# Editing a minibinder against an HTH arsR-type protein

The target is an HTH arsR-type domain-containing protein from Methanococcoides alaskense.

Target sequence: MSFLRKSGCRHILLQLLNNPGLNNKELSQAVGLSPSTISWNLNKLVEAGIIEREKTGRISKFTINDPSAIAELLICYKESFLDTLVDGFIEMWEFKNPK

Starting minibinder: SPSKEFYEDFIKSVAQEFFRKSVETGKIFTYRDFFRTVERRLNENGVTDPKAIELTTDAAFFAYTMLRKKHEEEERKRNQ

Co-folded model of the target and the binder:
Amino acid sequence: MSFLRKSGCRHILLQLLNNPGLNNKELSQAVGLSPSTISWNLNKLVEAGIIEREKTGRISKFTINDPSAIAELLICYKESFLDTLVDGFIEMWEFKNPK
Amino acid sequence: SPSKEFYEDFIKSVAQEFFRKSVETGKIFTYRDFFRTVERRLNENGVTDPKAIELTTDAAFFAYTMLRKKHEEEERKRNQ
């Protein structure tokens, strides 16, 4: 939960939900954060077990270990004025993971 | 300050616009693309609070991501 309060971590997770398997450079460009800021946040997310680093040669690619769980956490993360929009996101997400 | 309905309509409109462009062009838009658009349009409506811009971007980009994932699933079923 504390990682979602850090905007860098949250934006990386949002981007990886949309486009998994990005490397550091791609994430820096996609999120609009410096390479050093991206690397710091990626290391925190890997240490927390939220994302997986897959290294091929010099290039690391990142994926979310449990995308459905992270999407649910992002929906539950809120400022008060967006509470009703969170309910709409839950409905959209559930189509992909029916029970 | 803008109403809750303003933000809801704004978020849906931005997400749907980017989704249509994504389908038409094959381009995958990024968080940064959304931030630029959301910031500009919110500023035009008198909203300059960085937190409001950030959370609105988060919501719009997440909605876009869900629309993309739904569309990809529908394309996969059509090709079976």
């Amino acid at each position: 939960m504390s990682f979602l309060r850090k905007s860098g971590c949250r934006h990386i997770l949002l981007q990886l939900l949309n486009n998994p398997g990005l490397n550091n450079k791609e994430l820096s460009q996609a999120v609009g954060l410096s390479p050093s800021t991206i690397s710091w946040n990626l290391n925190k997310l890997v240490e927390a077990g939220i994302i997986e680093r897959e290294k091929t040669g010099r290039i690391s690619k990142f994926t979310i270990n449990d995308p459905s769980a992270i999407a649910e956490l992002l929906i539950c993360y809120k400022e008060s004025f967006l509470d009703t929009l969170v309910d709409g996101f839950i409905e959209m997400w559930e189509f992909k993971n029916p029970k | 300050s803008p109403s809750k309905e303003f933000y809801e309509d704004f978020i849906k409109s931005v997400a749907q616009e980017f989704f249509r462009k994504s389908v038409e062009t094959g381009k995958i838009f990024t968080y940064r693309d959304f931030f630029r658009t959301v910031e500009r349009r919110l500023n035009e409506n008198g909203v300059t609070d960085p937190k409001a811009i950030e959370l609105t971007t988060d919501a719009a980009f997440f909605a876009y991501t869900m629309l993309r994932k739904k569309h990809e699933e529908e394309e996969r079923k059509r090709n079976q």

Every structure and binding effect described here is a computer prediction, not a measurement.

## 1. F61R + L67M

What happens when the binder's third helix takes F61R + L67M? The mutant is far less likely to bind, by the model, and finds no reliable placement. In the baseline, our starting design, Phe61 lies against the target's Leu14, Gln15 and Asn18, while Leu67 makes no lasting contact. Replacing an interface ring with a charge is the likelier culprit, though the edits are not separated.

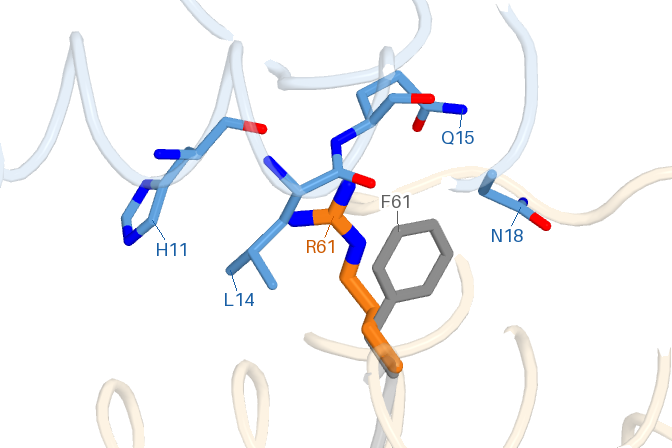
F61R overlaid on the earlier pose near target His11, Leu14, Gln15 and Asn18, with the old side chain gray, the new one orange and target residues blue. In every panel, a dashed line is a polar contact in that particular model; the text goes by what most predictions agree on, which may be fewer bonds.

## 2. F62V + L67F

How does F62V + L67F fare in the same helix? It ranks far worse. Phe62 spans the target's hydrophobic Leu14, Leu17, Ala71 and Ile75, whereas valine reaches only Leu14 and Lys78. Position 67 still makes no steady contact. The binder shifts, and its Glu54 loses a hydrogen bond to target His11. Valine is probably too small for this patch, although L67F may contribute.

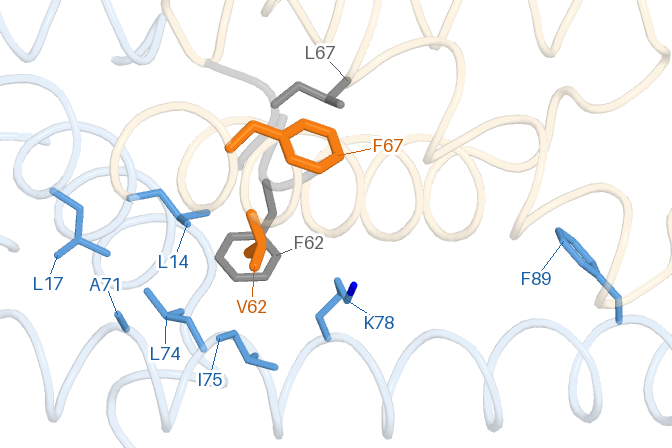
F62V + L67F, with target Leu14, Leu17, Ala71, Ile75 and Lys78.

## 3. T65I

Would T65I, further along helix 3, help or hurt? It is predicted to destabilize the complex greatly. Isoleucine keeps threonine's contacts with target Leu17 and Asn18 and adds Leu14, but binder Lys69 comes away from Asn18. A larger, nonpolar side chain may sit poorly beside that polar amide.

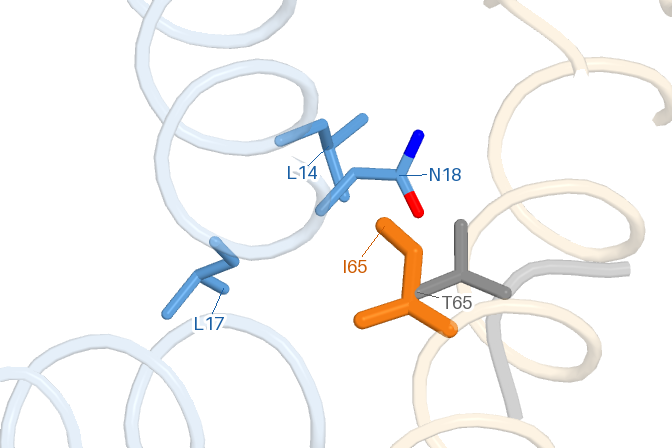
T65I beside target Leu14, Leu17 and Asn18.

## 4. K4N + Y31H

What about K4N + Y31H, in helices 1 and 2? Binding is predicted to diminish sharply, and the model cannot dock the mutant with confidence. Lys4 has no stable contact to lose. Tyr31, however, rests on target His11 and Leu14 and hydrogen-bonds to His11 and, through a backbone contact, Gln15. The shorter histidine may fail to reproduce that fit, though neither edit is tested alone.

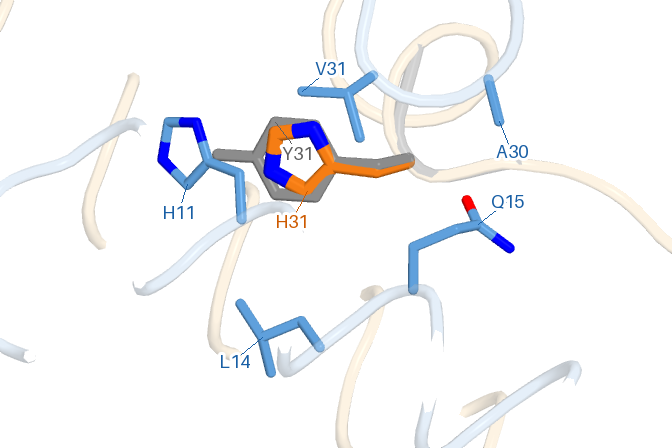
Y31H overlaid on the earlier pose, with target His11, Leu14, Gln15, Ala30 and Val31.

## 5. T65A + E74R

Where does T65A + E74R, both in helix 3, leave us? The mutant ranks far worse, with no trustworthy binding geometry. Alanine offers less surface than threonine to target Leu17 and Asn18, which could loosen the fit. Glu74 has no persistent target contact, but reversing its charge may also matter.

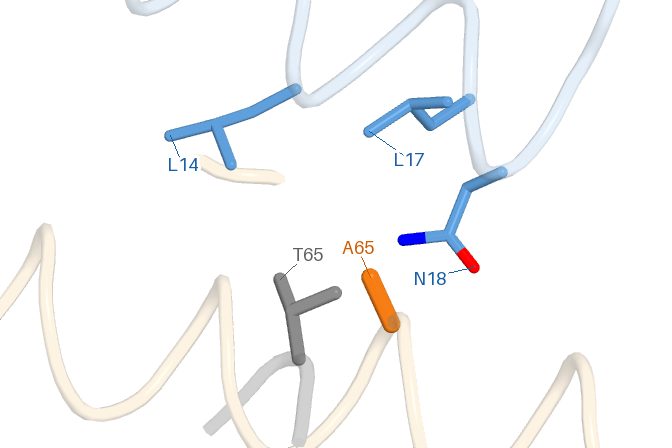
T65A near target Leu14, Leu17 and Asn18.

## 6. K4R + R32L

And if helices 1 and 2 take K4R + R32L? This mutant is predicted to bind better, and it becomes the baseline. Unlike lysine, Arg4 engages the target, touching Leu82 and Val86 and forming a salt bridge with Asp83. Leu32 preserves the old arginine's backbone hydrogen bond to target Ala30 and its contact with target Gly32. The pose shifts, bringing binder Ala59 against target Phe81. Arginine's reach and broad charged tip offer an explanation, but the pair shares the credit.

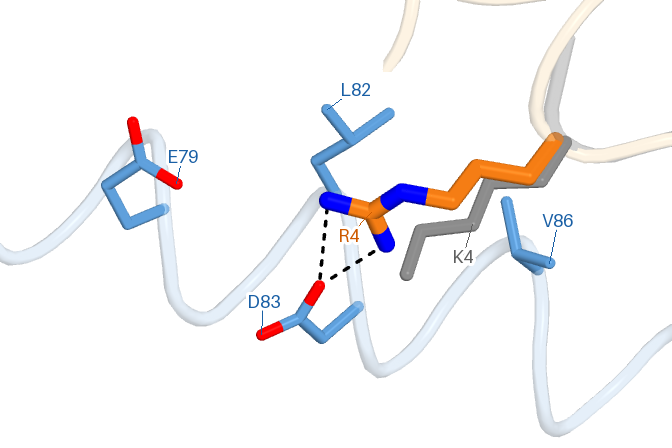
K4R, with the old binder overlaid on the new pose, near target Glu79, Leu82, Asp83 and Val86.

## 7. A52T

What does A52T do early in helix 3? It is predicted to diminish binding substantially. Alanine only grazes target Leu85, while threonine presses against Leu85 and Phe89. Farther along the helix, binder Lys69 loses target Asn18. The branched side chain may disturb how the whole helix sits, despite its extra local contact.

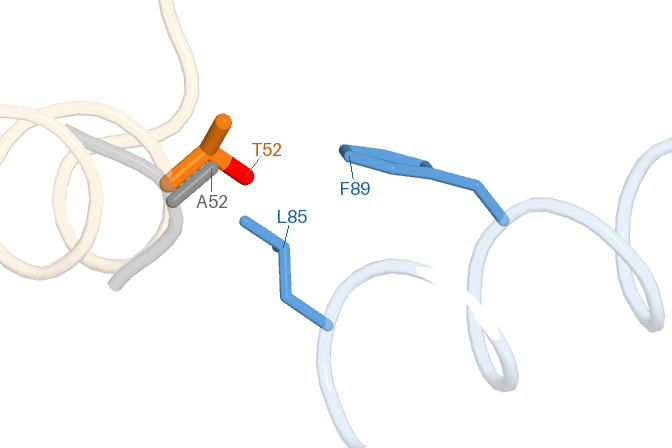
A52T facing target Leu85 and Phe89.

## 8. A59L

How does the middle of helix 3 respond to A59L? By the model, the mutant is much less likely to bind. Leucine keeps alanine's contact with target Phe81 and adds Leu82, but binder Lys69 loses both its contact with Asn18 and its hydrogen bond to the Leu17 backbone. Added bulk may prop the helices apart where alanine allows a close approach.

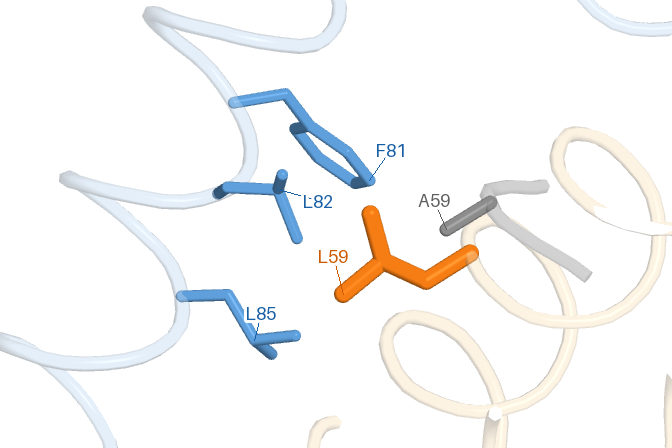
A59L beside target Phe81, Leu82 and Leu85.

## 9. E8Q + E54Y

What follows from E8Q + E54Y, in helices 1 and 3? The mutant ranks far below the baseline. Glu54 forms a salt bridge with target Arg10 and a hydrogen bond with His11; tyrosine merely leans on His11. Gln8 gives up a glancing contact with target Leu82, and binder Ala59 leaves Phe81. Losing the charge partner for Arg10 seems the larger cost, though both edits remove an acid.

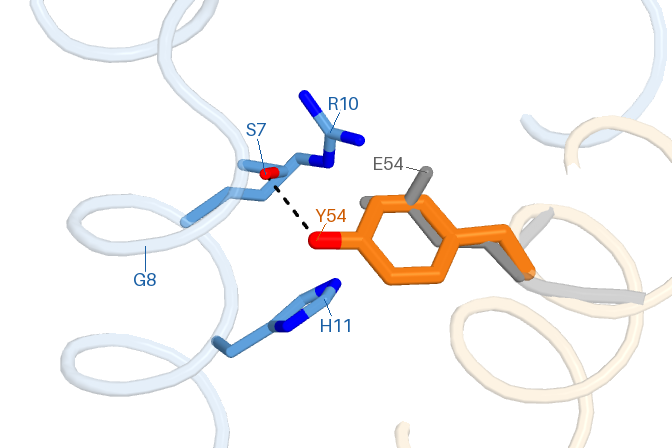
E54Y, with the old binder overlaid on the new pose, near target Ser7, Gly8, Arg10 and His11.

## 10. T65I

How does T65I behave on the baseline carrying K4R + R32L? It is predicted to bind much worse. Here Thr65 also hydrogen-bonds to target Asn18, which isoleucine's side chain cannot do. Leu14 is again gained, but binder Met66 loses Leu17 and Lys69 loses Asn18. The missing bond cannot be the whole explanation, since the starting design lacks it and suffers from this edit too.

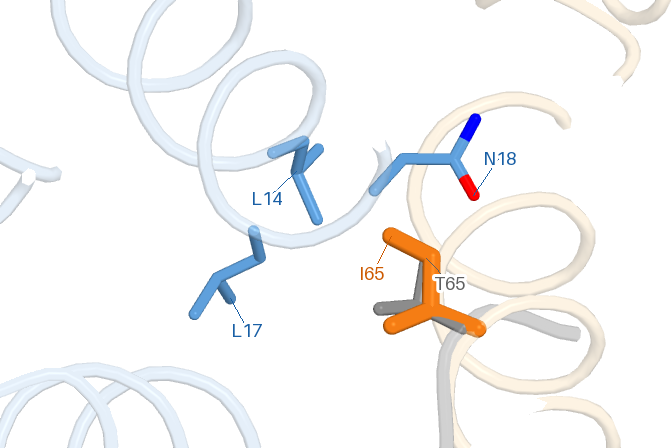
T65I with target Leu14, Leu17 and Asn18.

## 11. R68A

What is the effect of R68A, late in helix 3? The model predicts a strongly destabilized complex. Arg68 hydrogen-bonds to both the backbone and the side chain of target Asn18. Alanine has neither the length nor the donor groups, and neighboring Lys69 lets go of Asn18 as well. Arginine appears to fasten this end of the helix.

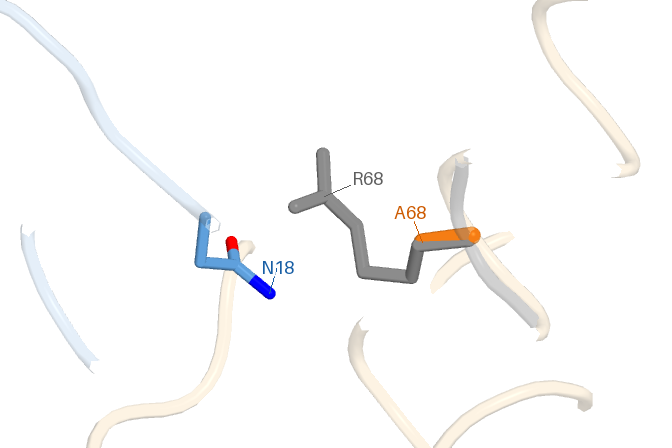
R68A opposite target Asn18.

## 12. F29Y + L32R

How do F29Y + L32R, in helix 2 and the loop before it, compare with the baseline? The mutant ranks worse. Either ring at position 29 only brushes target Asn18. Arg32 keeps the backbone bond to target Ala30 but loses contact with target Gly32. This hints that leucine suits the current pose better, though F29Y clouds the comparison.

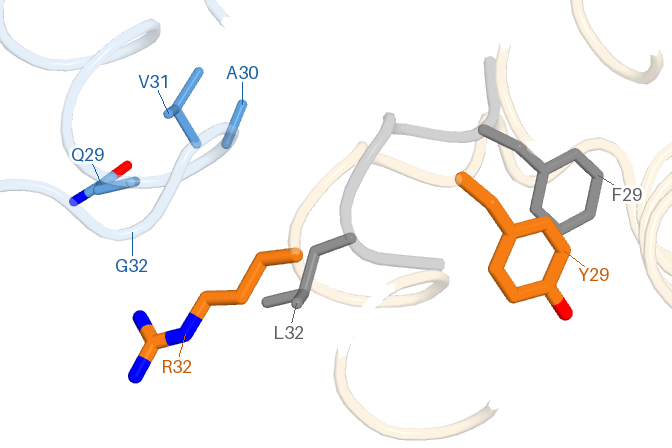
F29Y + L32R, with target Gln29, Ala30, Val31 and Gly32.

## 13. A59F + F61D

What should we expect from A59F + F61D in helix 3? The mutant is far less likely to bind, by the model, and has no convincing docked arrangement. Phenylalanine adds bulk where Ala59 meets target Phe81. Aspartate removes the ring covering target Leu14, Gln15 and Asn18 and puts a charge in its place. Either edit could account for the result.

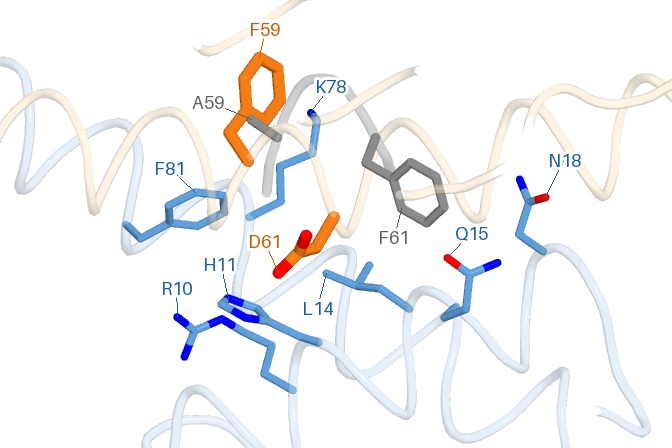
A59F + F61D overlaid on the earlier pose, with target Leu14, Gln15, Asn18, Lys78 and Phe81.

## 14. L32S

What does L32S do by itself in helix 2? It is predicted to diminish binding. Serine keeps the backbone bond to target Ala30 and adds hydrogen bonds to the backbone of target Gln29, Ala30 and Gly32, but gives up leucine's packing against Gly32. Those bonds may barely repay the cost of displacing water, making a nonpolar cover more useful.

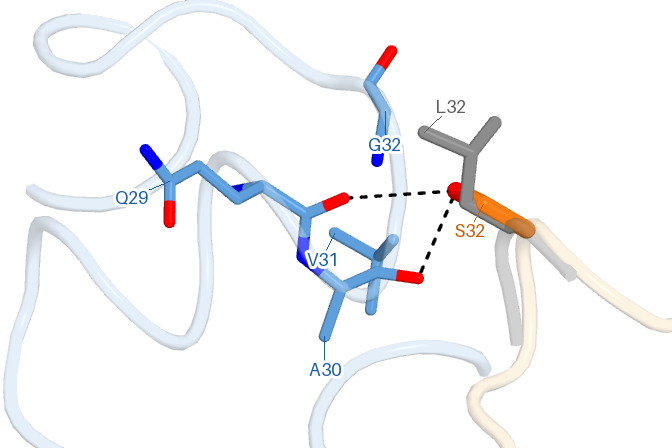
L32S beside target Gln29, Ala30, Val31 and Gly32.

## 15. A63S

Does A63S in helix 3 change the prediction? The edit is predicted to boost binding, and it joins K4R + R32L in the baseline. Alanine has no regular contact with the target, whereas serine hydrogen-bonds to its Lys78. The hydroxyl seems to supply a partner for that charged amine with almost no added bulk.

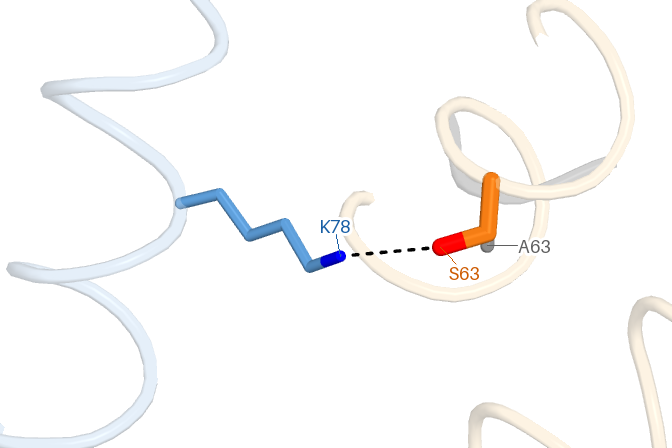
A63S near target Lys78.

## 16. T65I

With Ser63 in place, how does T65I turn out? It ranks worse, though less severely than on earlier baselines. Isoleucine again gains target Leu14 and forfeits the hydrogen bond to Asn18. Binder Phe29 picks up a backbone hydrogen bond with Asn18, but Phe62 and Met66 lose Leu17, and Lys69 loses its bond to the Asn18 backbone. Isoleucine appears to gain contact at its neighbors' expense.

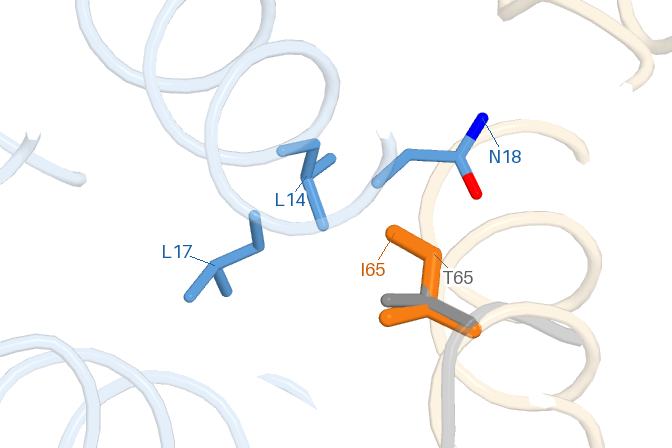
T65I among target Leu14, Leu17 and Asn18.

## 17. A59L + T65I

What happens when A59L + T65I are combined? The pair is predicted to bind worse than the baseline. Leu59 adds target Leu82 to alanine's contacts with Lys78 and Phe81, and Ile65 again trades its Asn18 hydrogen bond for contact with Leu14. Binder Glu8 and Phe29 gain contacts, but Asp58 loses Phe81, Met66 loses Leu17, and Ser63 loses its bond to Lys78. Crowding is plausible, though the contacts do not explain why the penalty is milder than for A59L earlier.

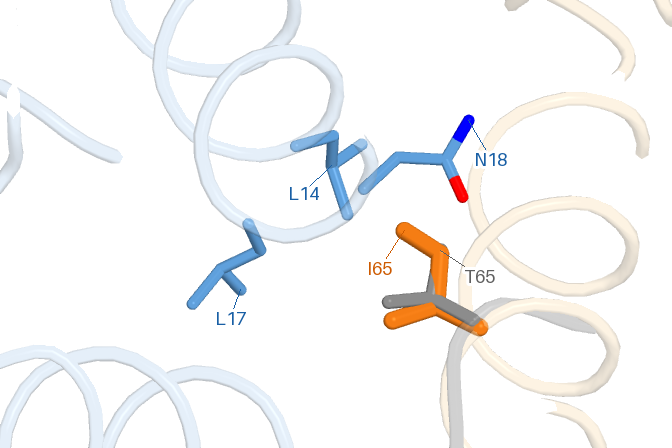
T65I in the double mutant, with target Leu14, Leu17 and Asn18.

## 18. R4Q

How does R4Q in helix 1 fare? It is predicted to destabilize the complex severely. In this baseline, Arg4 forms salt bridges with target Glu79 and Asp83 and touches Val86. Neutral glutamine keeps only Val86, and binder Asp58 and Ala59 both lose target Phe81. This single edit supports arginine as an anchor. Since the original lysine makes no steady contact, shape and reach probably matter alongside charge.

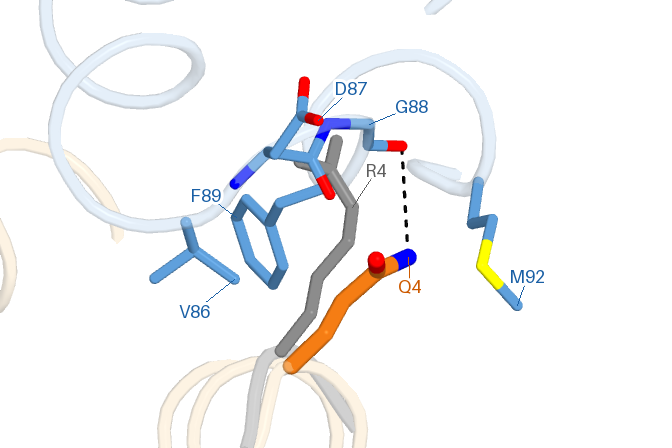
R4Q, with the old binder overlaid on the new pose, near target Val86, Asp87, Phe89 and Met92.

## The resulting design and what the target wants

The best design carries K4R + R32L + A63S. It ranks far better than the start, and its interface is modelled with confidence.

Final sequence: SPSREFYEDFIKSVAQEFFRKSVETGKIFTYLDFFRTVERRLNENGVTDPKAIELTTDAAFFSYTMLRKKHEEEERKRNQ

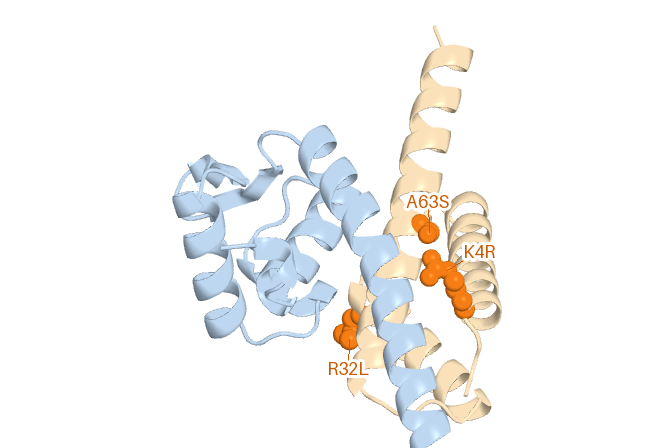
The whole final complex, with the target pale blue, the binder pale orange and side chains that differ from the start as orange spheres.

The predictions favor a binder whose third helix lays Phe61 over target Leu14, Gln15 and Asn18, and Phe62 into the hydrophobic patch of Leu14, Leu17, Ala71, Leu74 and Ile75. From helix 2, Tyr31 meets target His11 and Leu14. Evidence for keeping these rings comes from paired edits, so it is suggestive. Single edits support leucine over serine at 32, against target Gly32, and arginine over glutamine at 4, facing Glu79 and Asp83.

The model also favors matched polar partners: binder Glu54 and Asp58 at target Arg10 and His11, Ser63 at Lys78, and Thr65, Arg68 and Lys69 around Asn18.

What the predictions discourage is removing those partners, putting a charge at 61, or enlarging Ala52, Ala59 or Thr65. At those small positions, a bigger side chain gains contact locally while other parts of helix 3 lose theirs.